Mutating an antibody against a Streptomyces restriction endonuclease

Target, the restriction endonuclease: MISGADPRETTLRTLQTLVHQELNGIDDLEARRSDELRQRMHLAHAVIEHSPSDSPTHDAATGARQASEEQLEEVGRLAAARRQALVRALYDLEVLLTSNERGS

Starting antibody, numbered sequentially along each chain: VH: QVQLVQSGAEVKKPGASVKVSCKASGYTFTSYAMHWVRQAPGQGLEWMGTIIPNNGNTNYAQKFQGRVSMTRDTSTSTVYMELSSLRYEDTAVYYCARDAGEYDEDSPTNIVDGLEYWGQGTLVTVSS VL: QSVLTQPASVSGSPGQSITISCTGTSSDVGKYYLLSWYQQHPGKAPKLMIYEVSLRPSGVSSRFSGSKSGNTASLTISGLQAEDEADYYCFSVFSITNPVFGGGTKLTVL

This is the structural model for those sequences.
């Protein structure tokens, strides 16, 4: 009959749970920011389609669409970098848990 | 420019072994993991395993444990996949594919950034 | 035992947008975090279209985008074209497990 959990193992597994929660938050934030930027691109496209091509309005909307597209790419790169770091943390925690089981 | 060139088609009998080669060029061979993926006729893609050319370490899908061996020769920039005890259901096209992420000695071997470059495929037919 | 589930087929008309889903079947800590999408035309090797959930490799059209929410990833193709007719596969790692491909989705352009 086994009683009581190893405090170190409990701490490491709690950290795993927190990292999983953070990873899910990154996905949700990326999706929300991406949707917002796509809405800006959609609106800019509509302005482009309804403006004379030699107008300041057309030029401004073209610039806004390009800026939103560049921001959308940056949102993806930042999310991916954070995701990679947290996945590495999950791997490191699993290694520590495996070593703890053998070493204890 | 990155190229992965695989050995030619093979016909084998049940119970035999096959060894497929994948020669890499256009990049630093030891800097990227190499994966093997197969596809039976009319079926989907199936990951078989990974080899790290820098140190020769491997990680195999559970389905292939005991039947698959992946090796490399750094002097020829070539990886090999050997599948033994062949069955009819092993009939497939076998692909090598290079990981997108650069290998770091501190990186886990089971983290995959994407399969960026693919060999042309090698058809292995298991027939009586 | 983590499995990535994709619909067997989807279809669309030229110019439309379509979405292909990829859903993990494990509810443990087995959510997929490093996910990629591959396009395969008949008789050819797969081509990487999206990696790390949402990134496009150089040379891939901006008509292709990827996203993820909860246990489901999505590949969206806007402005559908005839050459987009192909098989599409997701591929991912669940936490500490080995990577796995989804079952594949045949996209037909009508």
């Amino acid at each position: 009959m086994i009683s009581g959990a190893d405090p170190r193992e409990t701490t490491l597994r709690t950290l795993q749970t927190l990292v999983h929660q953070e990873l899910n938050g990154i996905d949700d934030l990326e999706a929300r920011r991406s949707d917002e930027l796509r809405q800006r691109m959609h609106l800019a496209h509509a302005v482009i389609e309804h403006s004379p091509s030699d107008s300041p309005t057309h030029d401004a909307a073209t610039g806004a669409r390009q800026a939103s597209e560049e921001q959308l790419e940056e949102v993806g790169r930042l999310a991916a970098a954070r995701r990679q770091a947290l996945v590495r943390a999950l791997y490191d925690l699993e290694v520590l848990l495996t070593s703890n089981e053998r070493g204890s | 420019q990155v190229q992965l060139v695989q050995s030619g088609a093979e016909v084998k009998k049940p119970g035999a072994s096959v060894k497929v080669s994948c020669k890499a060029s256009g990049y630093t061979f030891t800097s990227y993991a190499m994966h093997w993926v197969r596809q039976a006729p009319g079926q989907g893609l199936e990951w078989m395993g990974t080899i790290i050319p820098n140190n020769g370490n491997t990680n195999y899908a559970q389905k292939f444990q005991g039947r698959v061996s992946m090796t490399r020769d750094t002097s020829t920039s070539t990886v090999y996949m050997e599948l033994s005890s062949l069955r009819y259901e092993d009939t497939a096209v076998y692909y090598c594919a290079r990981d997108a992420g650069e290998y770091d000695e501190d990186s886990p071997t089971n983290i995959v950034d994407g399969l960026e470059y693919w060999g042309q495929g090698t058809l292995v037919t298991v027939s009586s | 035992q983590s499995v990535l589930t994709q619909p067997a087929s989807v279809s669309g008309s030229p110019g439309q947008s379509i979405t292909i889903s990829c859903t993990g079947t494990s509810s443990d800590v087995g959510k997929y975090y490093l996910l990629s999408w591959y396009q395969q035309h008949p008789g050819k090797a797969p081509k990487l279209m999206i990696y790390e959930v949402s990134l496009r490799p150089s040379g891939v059209s901006s008509r292709f985008s990827g996203s993820k929410s909860g246990n489901t990833a999505s590949l969206t193709i806007s402005g559908l074209q005839a050459e987009d007719e192909a098989d599409y596969y997701c591929f991912s790692v669940f936490s500490i497990t080995n990577p796995v491909f989804g079952g594949g989705t045949k996209l037909t352009v009508l």

Each effect described rests on a prediction of the interface, so structures and outcomes alike are computed, not measured.

1. Problem: Would light Y33D hurt how the starting antibody, our first baseline, sticks to the target? Solution: Yes, it is predicted to hurt badly. Light Tyr33, in CDR-L1, hydrogen-bonds to target His20 and lies against His20, Leu23, Arg83, Val87 and Leu90. The mutant has no dependable docked structure, plausibly because a short, charged aspartate cannot cover this largely greasy patch.

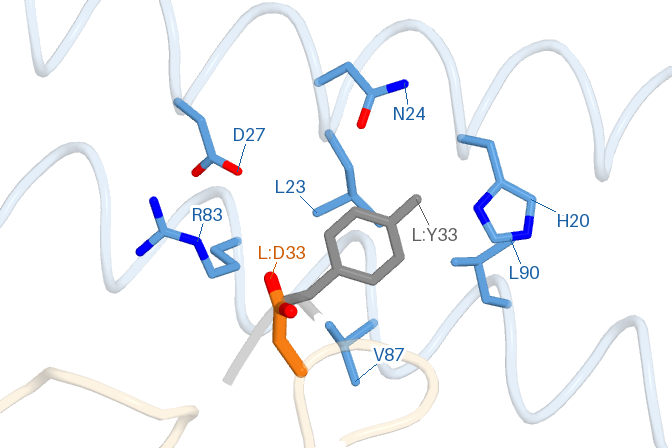
Light Y33D near target His20, Leu23, Val87 and Leu90, with the old side chain gray, the new one orange and target residues blue. In every panel, a dashed line is a polar contact in that particular model; the discussion ignores those that don't recur across predictions.

2. Problem: Would heavy N110D with light Y32L bind more weakly than the baseline, or more strongly? Solution: More weakly, the prediction says. Heavy Asn110 in CDR-H3 only grazes target Tyr91, and aspartate makes no lasting contact; nor does either residue at light position 32. Light Lys31 gains target His20 while light Leu34 loses Arg83, suggesting a shift in CDR-L1. Neither mutation can be blamed alone.

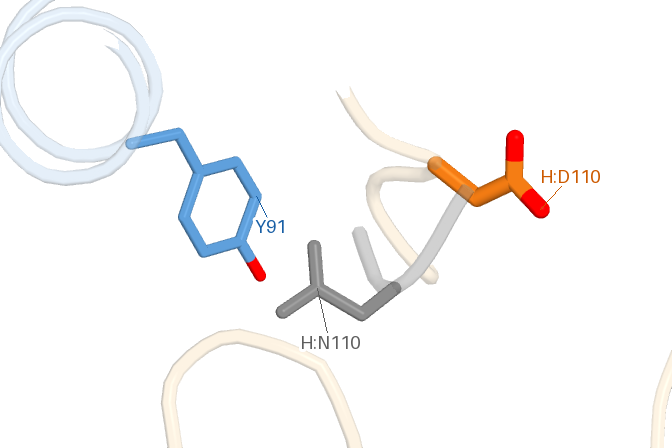
Heavy N110D beside target Tyr91.

3. Problem: Is light L55H likely to make the antibody stickier? Solution: No, it is predicted to be far less sticky. Light Leu55 in CDR-L2 rests on target Gly76, Arg77 and Ala80, where small residues leave a shallow helical surface. With histidine the placement becomes uncertain; a flat, polar ring probably fits that surface poorly.

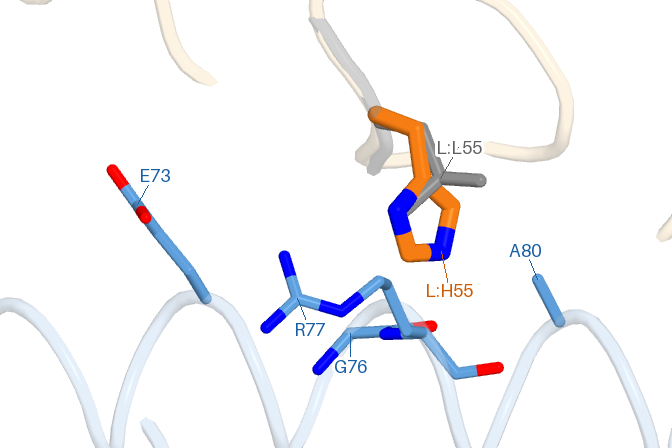
Light L55H, overlaid on the baseline's pose, near target Gly76, Arg77 and Ala80.

4. Problem: If heavy P108L with light L55F were built, would it beat the baseline? Solution: Probably not; it is expected to fall far short. Heavy Pro108 normally leans on target Tyr91, and this mutant finds no convincing fit. Leucine may loosen CDR-H3, or phenylalanine may be too bulky for light Leu55's site. The pairing leaves the cause open.

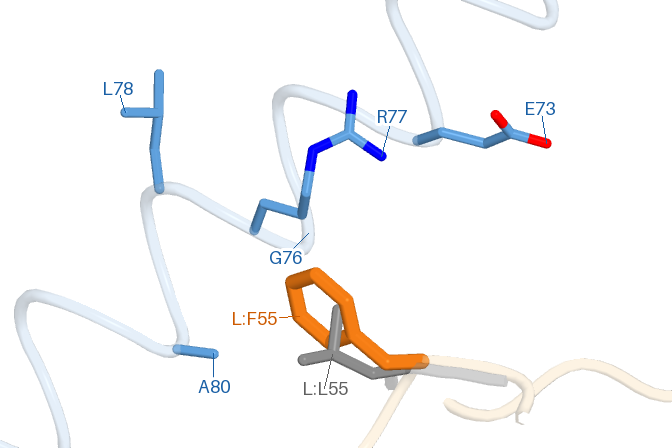
Light L55F, overlaid on the baseline's pose, near target Gly76, Arg77 and Ala80.

5. Problem: Would heavy S107D hurt binding? Solution: No, the prediction shows no real effect. Heavy Ser107 in CDR-H3 just brushes target Arg88, whereas aspartate forms a salt bridge with it. Heavy Thr109 gains target Val87 and Tyr91, but heavy Ile111 loses Val87 and light Ile96 loses Glu94. The exchanges may cancel, and the baseline stays.

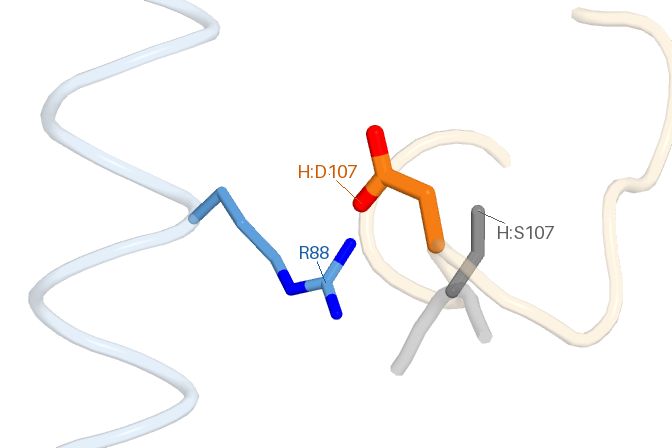
Heavy S107D beside target Arg88.

6. Problem: Would heavy D106E bind more weakly or more strongly? Solution: Probably neither; the two are modelled as roughly equal. Heavy Asp106 has a backbone-mediated hydrogen bond with target Arg88, while the longer glutamate hardly reaches that residue. The bond seems dispensable, at least with the negative charge retained. The baseline is kept.

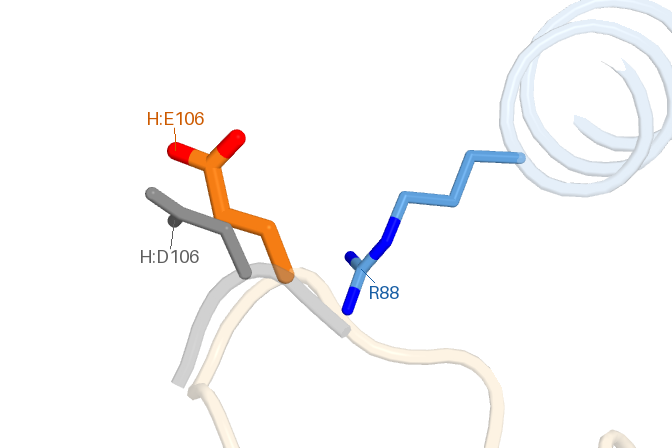
Heavy D106E beside target Arg88.

7. Problem: Is heavy D106N with light S54N likely to make the antibody stickier? Solution: No, far less sticky by prediction. Light Ser54 in CDR-L2 hydrogen-bonds to target Glu30 in the baseline, but the mutant cannot be placed reliably. Removing a charge near target Arg88, putting a larger amide beside Glu30, or both could be responsible.

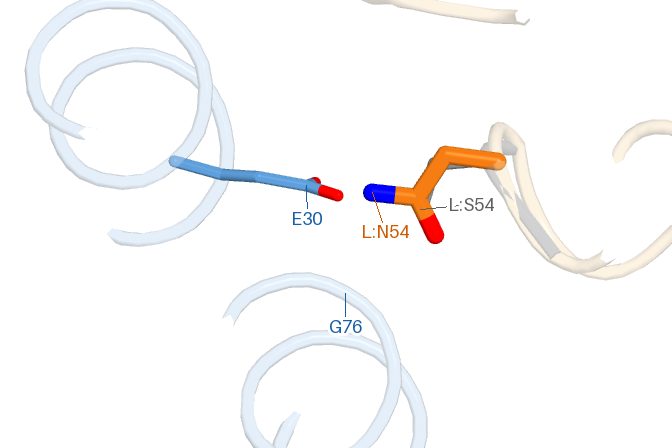
Light S54N, overlaid on the baseline's pose, near target Glu30 and Gly76.

8. Problem: Would heavy D106S with light S54T, once built, beat the baseline? Solution: Probably not; it is predicted to fall short. Threonine's hydroxyl preserves the bond to target Glu30. Heavy Ser106 lets go of target Arg88, which heavy Ser107 and Ile111 pick up. Meanwhile heavy Pro108 leaves target Tyr91 and light Leu55 leaves Gly76. That lost packing may explain the decline, though either mutation could cause it.

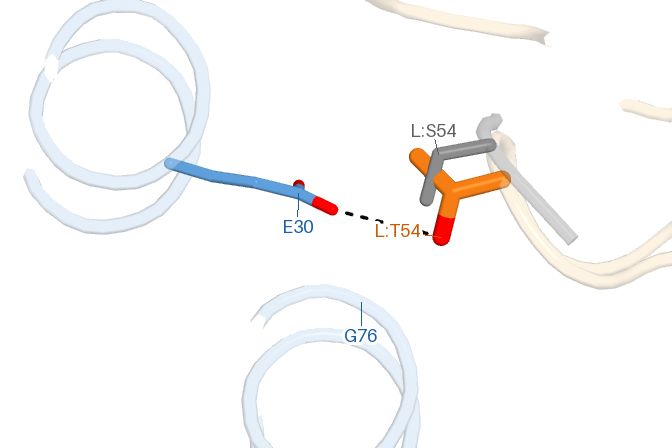
Light S54T near target Glu30 and Gly76.

9. Problem: Would light Y33E with light L34W hurt binding? Solution: Yes, severely, according to the prediction. In the baseline, light Leu34 joins Tyr33 against target Arg83 and Val87; the mutant yields no trustworthy complex. An acid at position 33 again seems ill suited to the nonpolar patch, and tryptophan may add crowding.

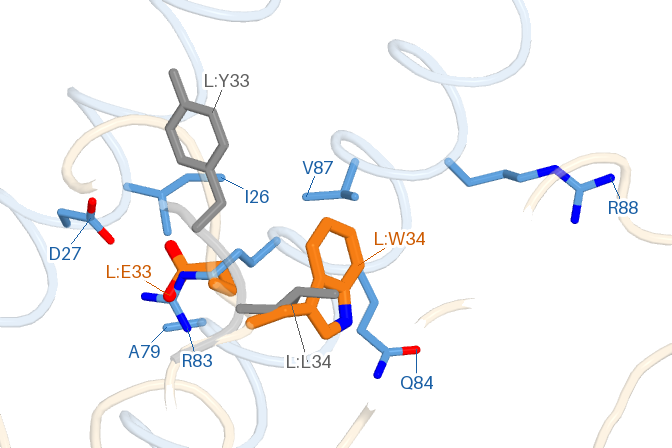
Light Y33E and L34W, overlaid on the baseline's pose, near target Arg83, Gln84 and Val87.

10. Problem: Would light L34A with light S54P bind more weakly or more strongly? Solution: Much more weakly, as modelled. No clear binding arrangement emerges. Alanine removes most of the side chain that meets target Arg83 and Val87, and proline has no hydroxyl for Glu30 and may distort CDR-L2. Their separate costs are unknown.

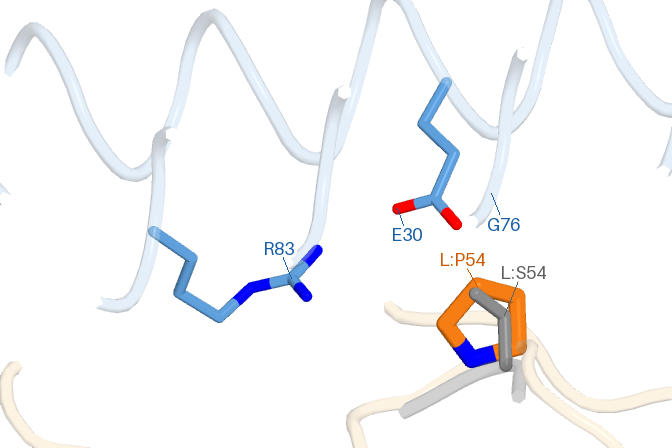
Light S54P near target Glu30, Gly76 and Arg83.

11. Problem: Is light S95F with light I96R likely to make the antibody stickier? Solution: Yes, it is predicted to be stickier. In CDR-L3, light Ser95 has no stable contact, but phenylalanine settles against target Gln16, His20, Leu90, Tyr91 and Glu94. Light Arg96 keeps isoleucine's packing with Glu94 and adds a salt bridge, although it approaches the similarly positive target Arg13. The ring and the charge pair may both help, and both mutations enter the baseline.

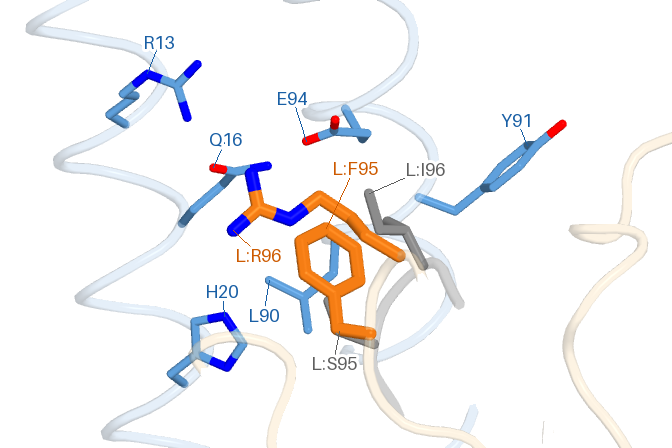
Light S95F and I96R among target Arg13, His20, Leu90, Tyr91 and Glu94.

12. Problem: If light Y33A were built, would it beat the new baseline? Solution: Probably not; it is expected to trail by a wide margin. Without the tyrosine that bonds to target His20 and covers Leu23, Val87 and Leu90, docking becomes unreliable. Alanine adds no charge, so losing the ring and its hydroxyl appears damaging in itself.

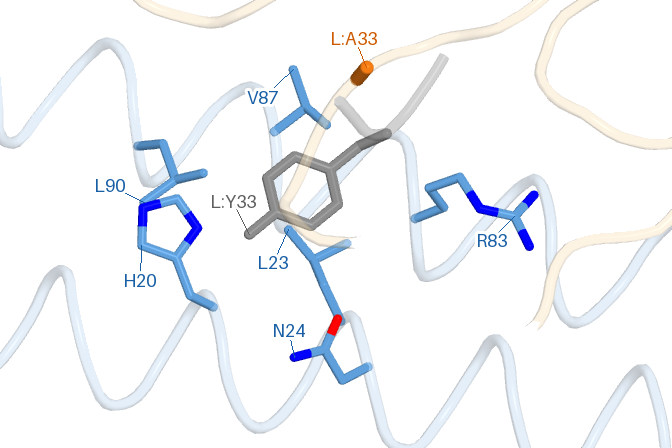
Light Y33A near target His20, Leu23, Val87 and Leu90.

13. Problem: Would light V53L hurt binding? Solution: Yes, a large loss is predicted. Valine and leucine both touch target Arg83 from CDR-L2, and light Arg56 even gains a salt bridge to target Glu73. However, light Leu34 loses Arg83, and heavy Asp113 loses its hydrogen bond to target Gln84. The larger side chain may push its neighbours out of position.

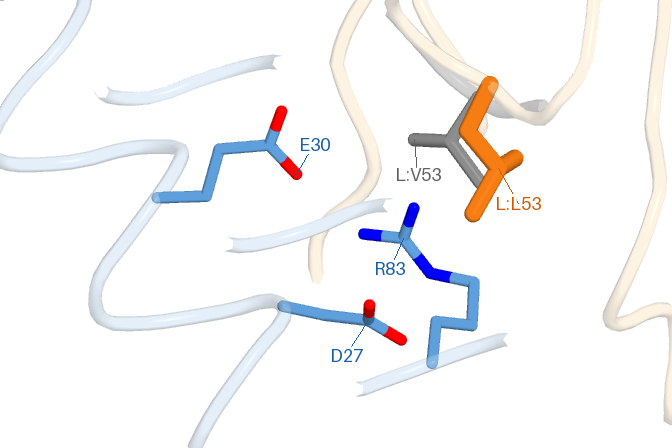
Light V53L near target Asp27, Glu30 and Arg83.

14. Problem: Would light F95N bind more weakly than the baseline, or more strongly? Solution: More weakly, by prediction. Asparagine holds none of the ring's contacts, including those with target His20, Leu90 and Tyr91. The mutant declines even though light Arg96 is no longer close to target Arg13. This single mutation supports a contribution from the phenylalanine itself.

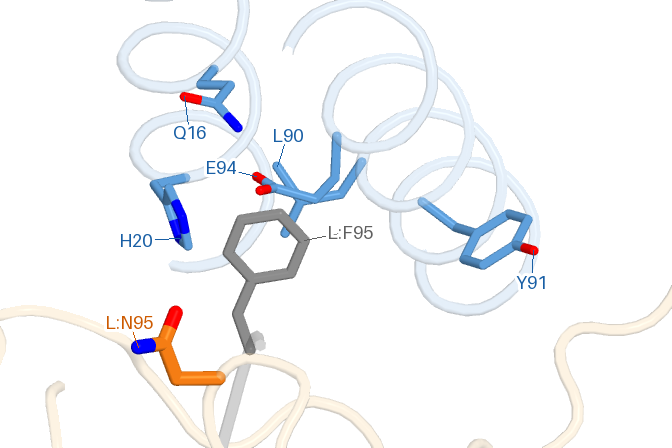
Light F95N near target His20, Leu90 and Tyr91.

15. Problem: Is light V29G likely to make the antibody stickier? Solution: Yes, stickier in the prediction. Neither valine nor glycine at this CDR-L1 position steadily touches the target, so contacts do not explain the gain. Glycine might let the loop settle differently, but that is conjecture. The mutation joins the baseline.

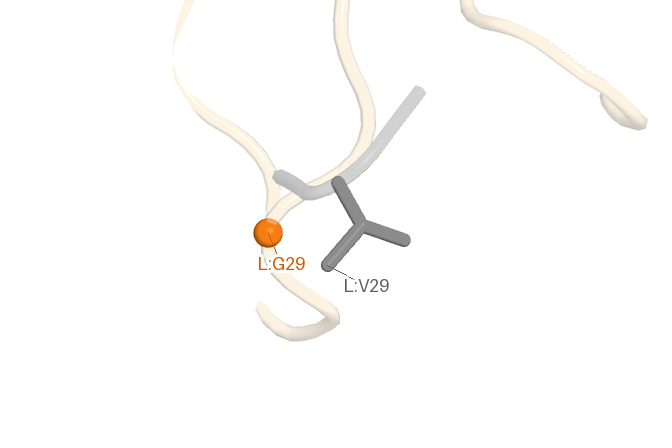
Light V29G, with no target residue near enough to draw.

16. Problem: Would a light L34Y mutant, once built, beat the baseline? Solution: Probably not; it is computed to fall short. Tyrosine keeps leucine's contacts with target Arg83 and Val87 and adds Gln84, while light Tyr33 gains Arg83. Yet heavy Asp113 loses its hydrogen bond to Gln84, so the ring may displace a polar partner worth more than the added packing.

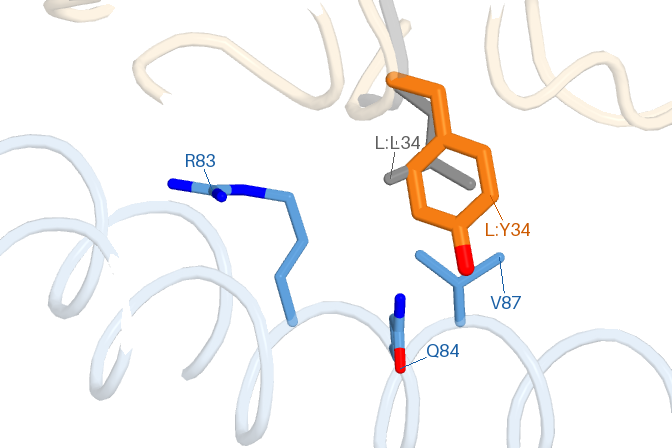
Light L34Y near target Arg83, Gln84 and Val87.

The best design carries light V29G, S95F and I96R. It is predicted to bind far better than the start, with moderate confidence in its modelled interface.

Final sequence: VH: QVQLVQSGAEVKKPGASVKVSCKASGYTFTSYAMHWVRQAPGQGLEWMGTIIPNNGNTNYAQKFQGRVSMTRDTSTSTVYMELSSLRYEDTAVYYCARDAGEYDEDSPTNIVDGLEYWGQGTLVTVSS VL: QSVLTQPASVSGSPGQSITISCTGTSSDGGKYYLLSWYQQHPGKAPKLMIYEVSLRPSGVSSRFSGSKSGNTASLTISGLQAEDEADYYCFSVFFRTNPVFGGGTKLTVL

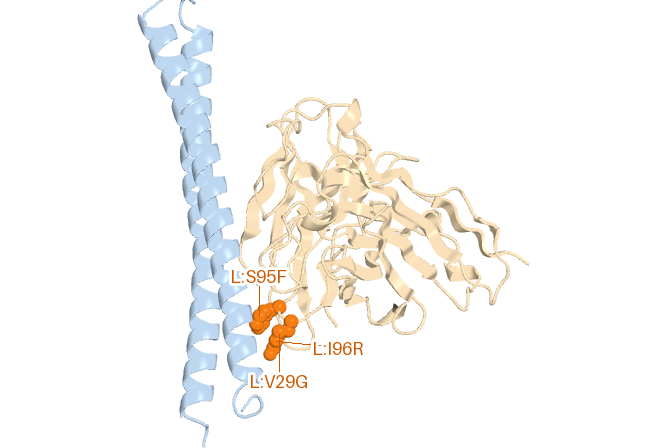
The whole final complex, with the target pale blue, the antibody pale orange and side chains that differ from the start as orange spheres.

The predictions favor aromatic rings on the target's helical face around His20 and Leu90: tyrosine at light 33, which also hydrogen-bonds, and phenylalanine at light 95. They favor snug aliphatic side chains nearby, with light Leu34 and Val53 against target Arg83, and light Leu55 over Gly76 and Ala80. Heavy Pro108 and Ile111 add packing around target Tyr91.

The favored design also pairs light Arg96 with target Glu94, light Ser54 with Glu30, light framework Lys68 with Asp27, heavy Asp104 with Arg88, and both light Glu52 and heavy Asp113 with Gln84, though none of these partners is tested alone. Glycine is preferred to valine at light 29, away from the interface.

The predictions argue against small or acidic residues at light 33, small polar ones at light 95, rings at light 55, and extra bulk at light 34 or 53, which costs heavy Asp113 its bond to target Gln84. A new salt bridge or more packing offers no assured gain when existing contacts are lost in exchange.